# Substitutions in a nanobody against a DUF2442 protein

The target is a DUF2442 domain-containing protein from Pseudomonadota, possibly one domain of a longer chain. Its binding site combines an exposed strand near the N-terminus with a neighbouring strand and loop that offer nonpolar side chains.

Target sequence: MNHTITECRAEGNYTLWLRFDDGLEGRVYLGDLVSTMSYSAISDEATFSRVAIDPVSNAVTWGGGINLDPELLYRDLATKSQAALH

The binder is a 124-residue nanobody with the starting sequence: EVQVVESGGGLVQPGGSLRLSCAASGFSFSFSDVSIAWYRQAPGNQHERVAIILNDGSTGYRDSVKGRFTISRDNAKNTGYLQMNSLKSEDTAVYYCATLGRDDEDAGTSKLYWGQGTQVTVSS

Computed backbone of the complex, before any changes:
């Protein structure tokens, strides 16, 4: 199942706001991810805040090959949205 | 404020051609700074991107349309185009033009703008 990110911005505390083409929206916390070796380059707050949508892949990107897959982000939001309703 | 309007769809026979247009208006940013993409959606399917043209003029295509579709842009007219040749029944879908830009109200936010689409039907 492919979903298209239609809105992306960085918020404080390693949090992204995202919206998808089906209306799903919400916040994804990335603090645990940025503490891993593969993503430590975006742990700097100024660097984290320069996030964008890659026009070619629709991935969340910080450049330099540091990307997040929109399907993984979608699954995370969908799971949290269901849990938050409780 | 931001409007994207697709046009040029219709009913064609297999092997035929159509040219889609994408008119964009209401941007507070320069149209020359955005990327333009064409997506399509057939009934029961997800959107799929078929072509993209970046602000530097470089292009990309889905493998199934490469060699048959050509994306272009005219920045002076705030317009994108999709020339579709050698159309097949599998190309039947609603086609959407999308522009990726910034939201003026919330600087630093990346946002995709698209319209209501134009129907393309390829049928013998």
């Amino acid at each position: 199942m492919n979903h298209t990110i239609t809105e992306c911005r960085a918020e404080g505390n390693y949090t992204l706001w995202l919206r998808f083409d089906d209306g799903l929206e919400g916040r994804v916390y990335l603090g645990d991810l940025v503490s891993t070796m593969s993503y430590s380059a975006i742990s700097d707050e100024a660097t984290f805040s320069r996030v964008a949508i890659d026009p070619v892949s629709n991935a969340v990107t910080w450049g330099g090959g540091i990307n997040l897959d929109p399907e993984l982000l979608y699954r995370d939001l969908a799971t949290k949205s269901q849990a938050a309703l409780h | 404020e931001v409007q994207v309007v697709e046009s040029g769809g219709g009913l064609v026979q297999p092997g035929g051609s159509l040219r889609l247009s994408c008119a964009a208006s209401g941007f507070s940013f320069s149209f020359s700074d955005v990327s333009i993409a064409w997506y399509r959606q057939a009934p029961g399917n997800q959107h799929e991107r078929v072509a993209i043209i970046l602000n530097d003029g470089s292009t990309g295509y889905r493998d199934s349309v490469k060699g048959r579709f050509t994306i272009s842009r005219d920045n002076a007219k705030n317009t994108g185009y999709l020339q579709m040749n050698s159309l097949k029944s599998e190309d039947t879908a609603v086609y959407y033009c999308a522009t990726l830009g910034r939201d003026d109200e919330d600087a630093g936010t990346s946002k995709l703008y698209w319209g209501q689409g134009t129907q393309v039907t390829v049928s013998s």

Residues are numbered sequentially along each chain, not by an antibody scheme. All structures and effects on binding described here are computed, not measured in a laboratory.

At the start, the binder's CDR3 loop runs alongside the N-terminal strand, with Ser110 and Leu112 making backbone hydrogen bonds to target Cys8 and Thr6. Binder Ile52, Leu54 and Leu100 gather around target Pro55. Each mutant is ranked against the baseline, meaning the best design so far.

## L100W

The complex bearing L100W is predicted to be far looser than the starting one. Binder Leu100, in CDR3, rests against target Ile53 and Pro55, whereas the mutant cannot be placed reliably. Tryptophan is also hydrophobic, so its bulk may be the difficulty in these surroundings. The baseline is unchanged.

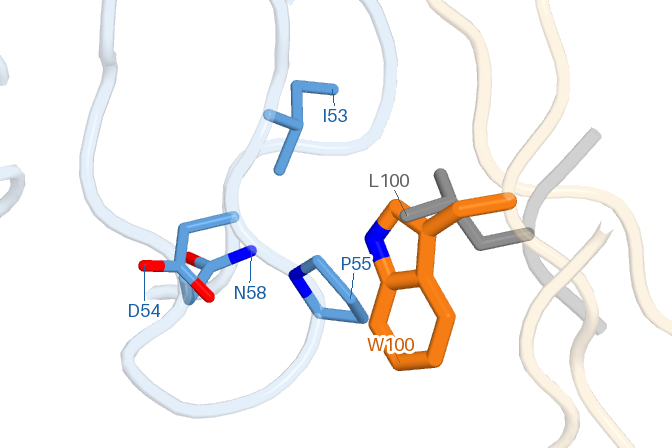
L100W is shown with the old side chain in gray, the new one in orange, and target Ile53, Asp54, Pro55 and Asn58 in blue. In every panel, a dashed line is a polar contact in that particular model; the text follows the consensus of the predictions, so the two can differ.

## L100N

The bottom line on L100N is much poorer predicted binding. No dependable arrangement of the complex emerges. A short polar amide is probably an inadequate cover for target Ile53 and Pro55, and leucine stays.

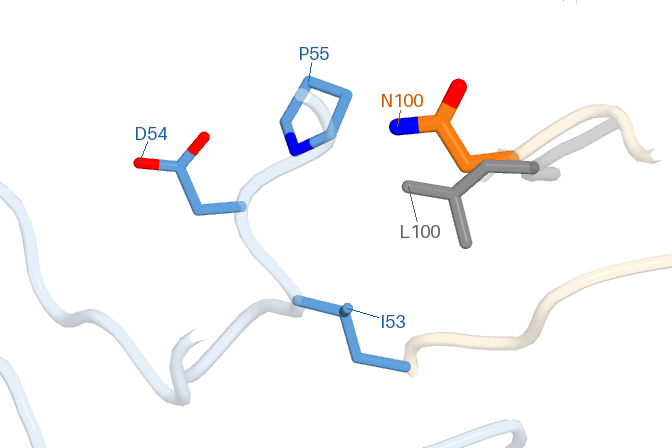
L100N is shown beside target Ile53, Asp54 and Pro55.

## S35T, L100D and D106K

Together, S35T, L100D and D106K appear to impair modelled binding severely. In the baseline, CDR1 Ser35 grazes target Pro55, and CDR3 Asp106 forms a salt bridge with target Arg9. The mutant's contacts are uncertain, but it would put a charge on the nonpolar patch under binder Leu100 and turn the salt bridge into a repulsion. Either could be costly, and the set is dropped.

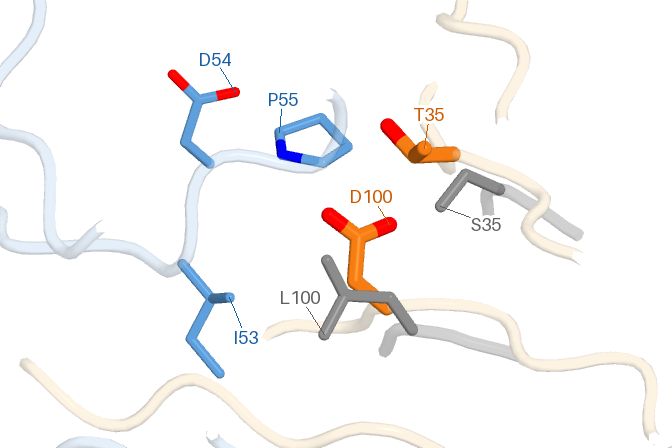
L100D and S35T are shown with target Ile53, Asp54 and Pro55.

## G108S

Applied to the baseline, G108S favors binding in the prediction. This CDR3 position only brushes target Cys8 and Arg9, before and after, so its contacts do not explain the gain. Serine is less flexible than glycine and may steady the loop. G108S joins the baseline.

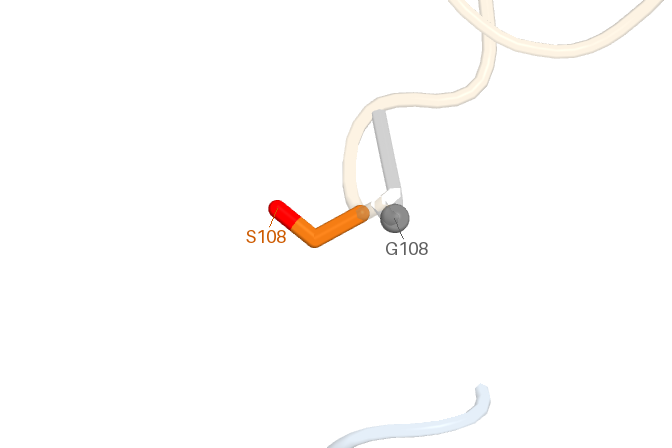
G108S is shown with no target residue close enough to draw.

## S35T, S110N and K111F

Once S35T, S110N and K111F are made, the binder is expected to grip the target far more loosely. In the current baseline, binder Ser110 lies against target Ala52 and Ile53 and hydrogen-bonds to the Ile53 backbone, while binder Lys111 forms a salt bridge with target Glu7. Phenylalanine cannot supply that charge. However, the mutant has no trustworthy placement, and the loss cannot be assigned to one substitution. None is kept.

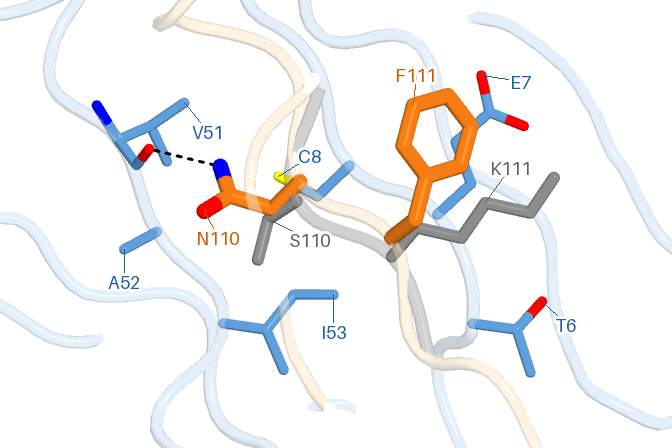
S110N and K111F are shown with target Thr6 to Cys8 and Val51 to Ile53.

## S110Y

The modelled complex bearing S110Y is much looser than the baseline's. Binder Tyr110 keeps the backbone pairing with target Cys8 and the contact with Ala52 and Ile53, but loses the hydrogen bond to the Ile53 backbone. A new backbone bond from binder Ser108 to target Ala10 does not compensate. The position probably needs a compact side chain whose polar tip stays near the target backbone, and serine remains.

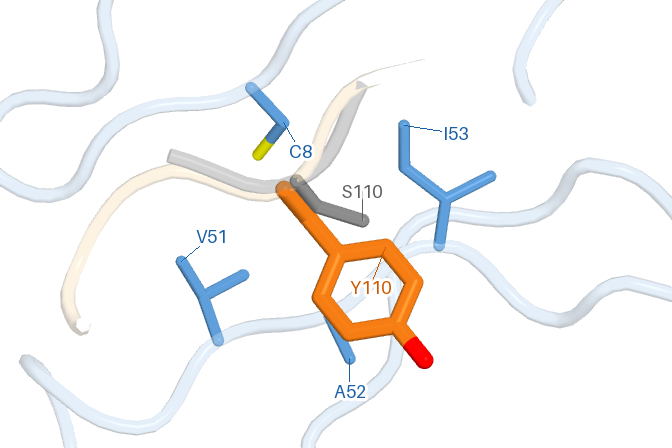
S110Y is shown with target Cys8, Val51, Ala52 and Ile53.

## S35E and K111H

For S35E with K111H, the computed verdict is much poorer binding. The mutant's position on the target is unresolved. Histidine, being shorter and mostly neutral, would probably give up the salt bridge to target Glu7, while glutamate would bring a charge near target Pro55. Both are discarded.

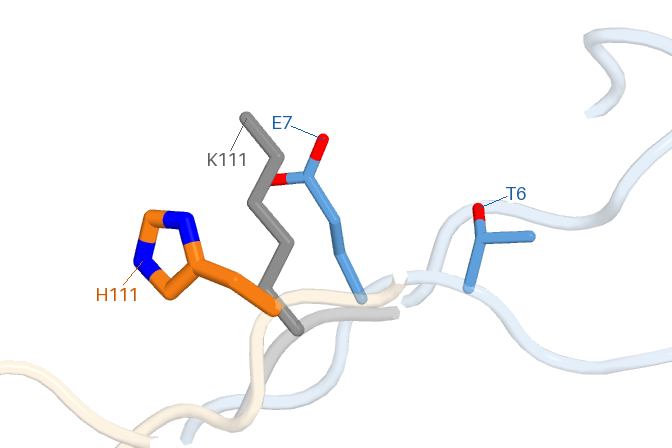
K111H is shown near target Thr6 and Glu7, with the mutant laid onto the baseline's pose.

## K111Y

K111Y alone appears to impair predicted binding greatly. Binder Lys111 both lies along target Glu7 and pairs with its charge, whereas the tyrosine mutant finds no convincing fit. This isolated change suggests that a flexible, positive side chain suits the position. Lysine stays.

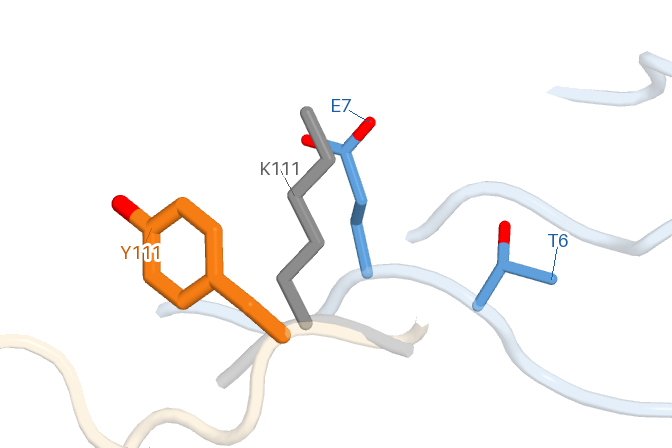
K111Y is superimposed on the baseline's pose beside target Thr6 and Glu7.

## G60I and L100W

Applied together, G60I and L100W are predicted to favor binding. CDR2 Gly60 has no lasting target contact, but isoleucine just reaches target Val56. Binder Trp100 covers target Ile53 and Pro55, as leucine does. New hydrogen bonds link binder Gln46 to target His3, binder Arg102 to the target Arg50 backbone, and binder Ser108 to target Ala10. Meanwhile, binder Leu54 and Ser110 stop packing against target Pro55 and Ile53, respectively.

L100W alone ranks far below the starting design, so its effect seems to depend on context. Ile60, Ser108 or both may let the binder sit in a way that accommodates the ring. Both new substitutions enter the baseline.

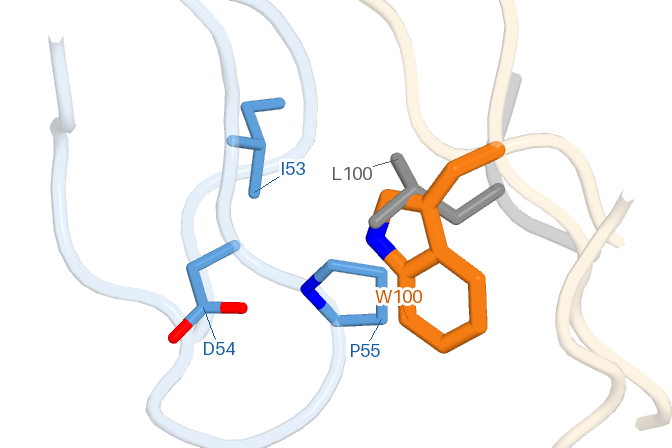
L100W is shown against target Ile53, Asp54 and Pro55.

## S35M and R102V

With S35M and R102V in place, the binder is expected to hold the target much more loosely. Binder Met35 touches target Pro55, as serine now does. In CDR3, Arg102 hydrogen-bonds to the backbone of target Arg50 and Val51, which valine's side chain cannot do. Binder Ser108 and Ser110 also lose their bonds to target Ala10 and Ile53. Although binder His47 and Trp100 gain contacts, the lost bonds plausibly matter more. Neither substitution is tested alone, and neither is kept.

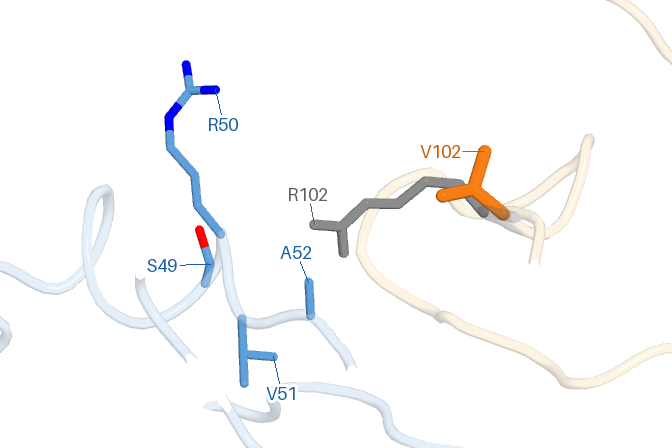
R102V is shown with target Ser49, Arg50, Val51 and Ala52.

## L54Y

The complex bearing L54Y is computed to be far looser than the baseline's. CDR2 Leu54 sits against target Val56, and with tyrosine the binder no longer docks reliably. The longer, rigid ring may crowd this target loop. Leucine is retained.

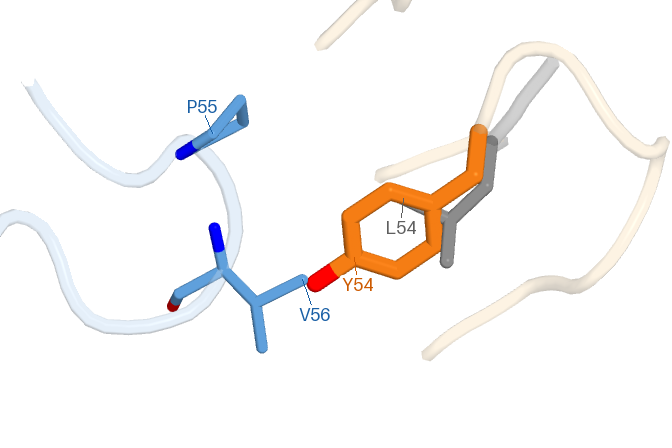
L54Y is overlaid on the baseline's pose near target Pro55 and Val56.

## S108D, T109A and S110D

The bottom line on S108D, T109A and S110D is improved predicted binding. Binder Asp108 gives up the backbone bond to target Ala10, while binder Ala109 still meets target Glu7 and Arg9. Binder Asp110 preserves serine's contacts with target Cys8, Ala52 and Ile53.

Nearby, binder Asp106 regains its salbridge to target Arg9, though it also approaches the like-charged Glu7. Binder Arg102 shifts a hydrogen bond from the backbone of target Arg50 to that of Ser49. A more acidic loop may suit the surroundings of target Arg9, but no single substitution can be credited. All three pass into the baseline.

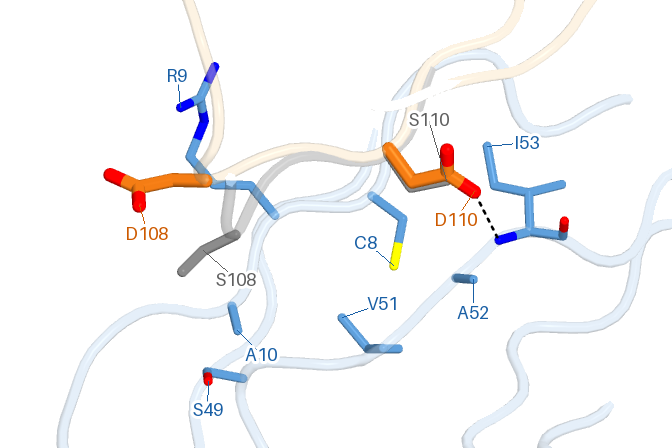
S110D and S108D are shown with target Cys8 to Ala10, Ser49, and Val51 to Ile53.

## F29G, D110Y and K111Y

F29G, D110Y and K111Y appear to weaken modelled binding sharply. CDR1 Phe29 has no persistent target contact, though it may support its own loop. The mutant's geometry is uncertain, but each tyrosine is unfavorable alone in an earlier baseline. Here they would probably disturb the contacts with target Ile53 and Glu7. The baseline stands.

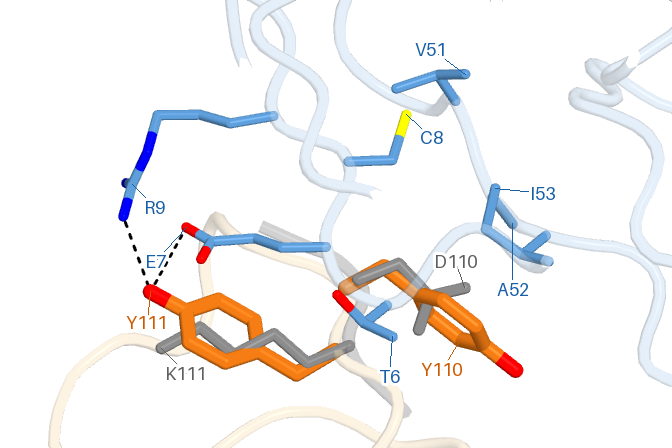
D110Y and K111Y are shown with target Thr6 to Arg9 and Val51 to Ile53.

## W100N and L112R

Introduced into the baseline, W100N and L112R strongly disfavor predicted binding. Binder Asn100 scarcely reaches target Ile53 and Pro55, which tryptophan covers. Binder Arg112 keeps the backbone pairing with target Thr6, touches Thr4 and hydrogen-bonds to Asn58. However, framework Tyr39 and Gln46 lose their hold on target Asn2 to Thr4. Poorer nonpolar coverage would fit the L100N result, although arginine may contribute to the loss. The pair is dropped.

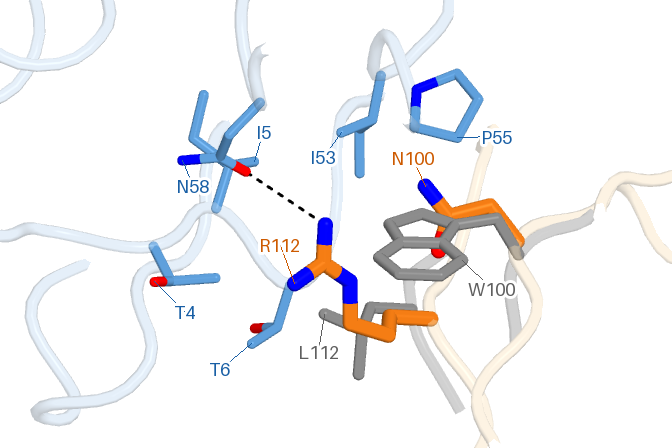
L112R and W100N are shown with target Thr4 to Thr6, Ile53, Pro55 and Asn58.

## W100I, R102T and D108I

Once W100I, R102T and D108I are made, the predicted grip is far weaker. No reliable complex is available to explain it. The substitutions would shrink the cover on target Ile53 and Pro55, shorten the side chain reaching target Ser49 and Val51, and remove a negative charge near target Arg9. None is carried forward.

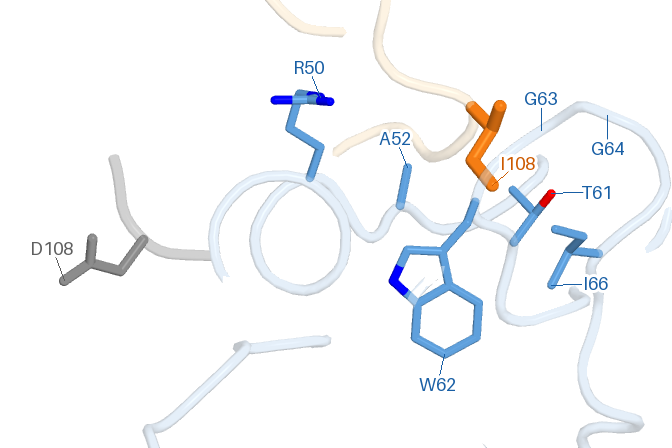
D108I is laid onto the baseline's pose, with target Arg50, Ala52, Thr61 to Gly64 and Ile66 drawn.

## L54V, I60L and L112D

The complex bearing L54V, I60L and L112D is predicted to be much looser, and its arrangement is unresolved. In the baseline, binder Ile60 rests on target Val56, with binder Leu54 at the fringe of that contact. Binder Leu112 lies against target Thr6. Aspartate could in principle keep the backbone bond there but would sacrifice nonpolar packing, while the CDR2 changes may alter the fit around target Val56. The baseline is retained.

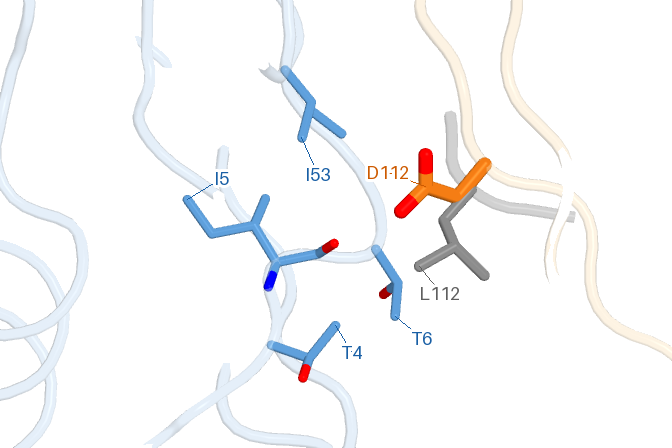
L112D is superimposed on the baseline's pose with target Thr4, Ile5, Thr6 and Ile53.

## The resulting design

The best design in the series carries G60I, L100W, G108D, T109A and S110D. Its predicted binding ranks far above the start's, and its interface is modelled with confidence.

Final sequence: EVQVVESGGGLVQPGGSLRLSCAASGFSFSFSDVSIAWYRQAPGNQHERVAIILNDGSTIYRDSVKGRFTISRDNAKNTGYLQMNSLKSEDTAVYYCATWGRDDEDADADKLYWGQGTQVTVSS

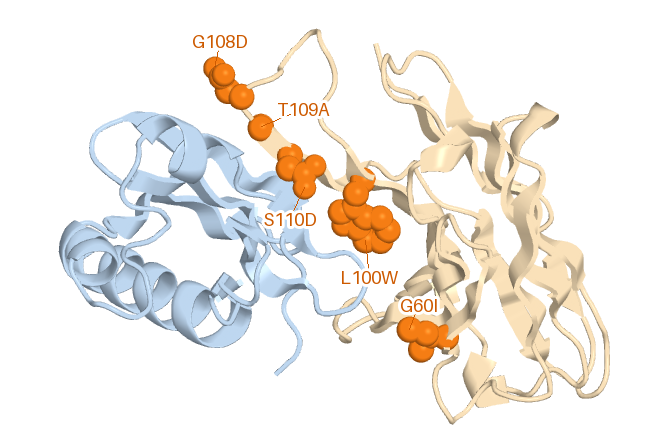
The final complex is shown with the target in pale blue, the binder in pale orange, and side chains that differ from the start as orange spheres.

## What this target wants from a binder

The predictions favor a CDR3 that pairs its backbone with target Cys8 and Thr6 through binder positions 110 and 112. Along this stretch they prefer compact serine or aspartate at 110, able to bond to the target Ile53 backbone, and lysine at 111 beside target Glu7. Leucine at 112, acidic residues at 106 and 108 near target Arg9, and arginine at 102 reaching the target backbone also feature, though their support comes only from combined substitutions.

Over target Ile53, Pro55 and Val56, the predictions favor hydrophobic cover from binder Ile52, Ile60 and position 100, with Leu54 alongside. Tryptophan at 100 fares well only in designs that also carry Ile60 and a replacement for Gly108. Framework Tyr39, Gln46 and Arg49 add contacts but are never varied.

The changes to avoid, according to these predictions, are small polar or charged residues at binder position 100 and tyrosine at 54, 110 or 111. Every mutant that replaces binder Ser35 also ranks poorly, although always in company with other substitutions.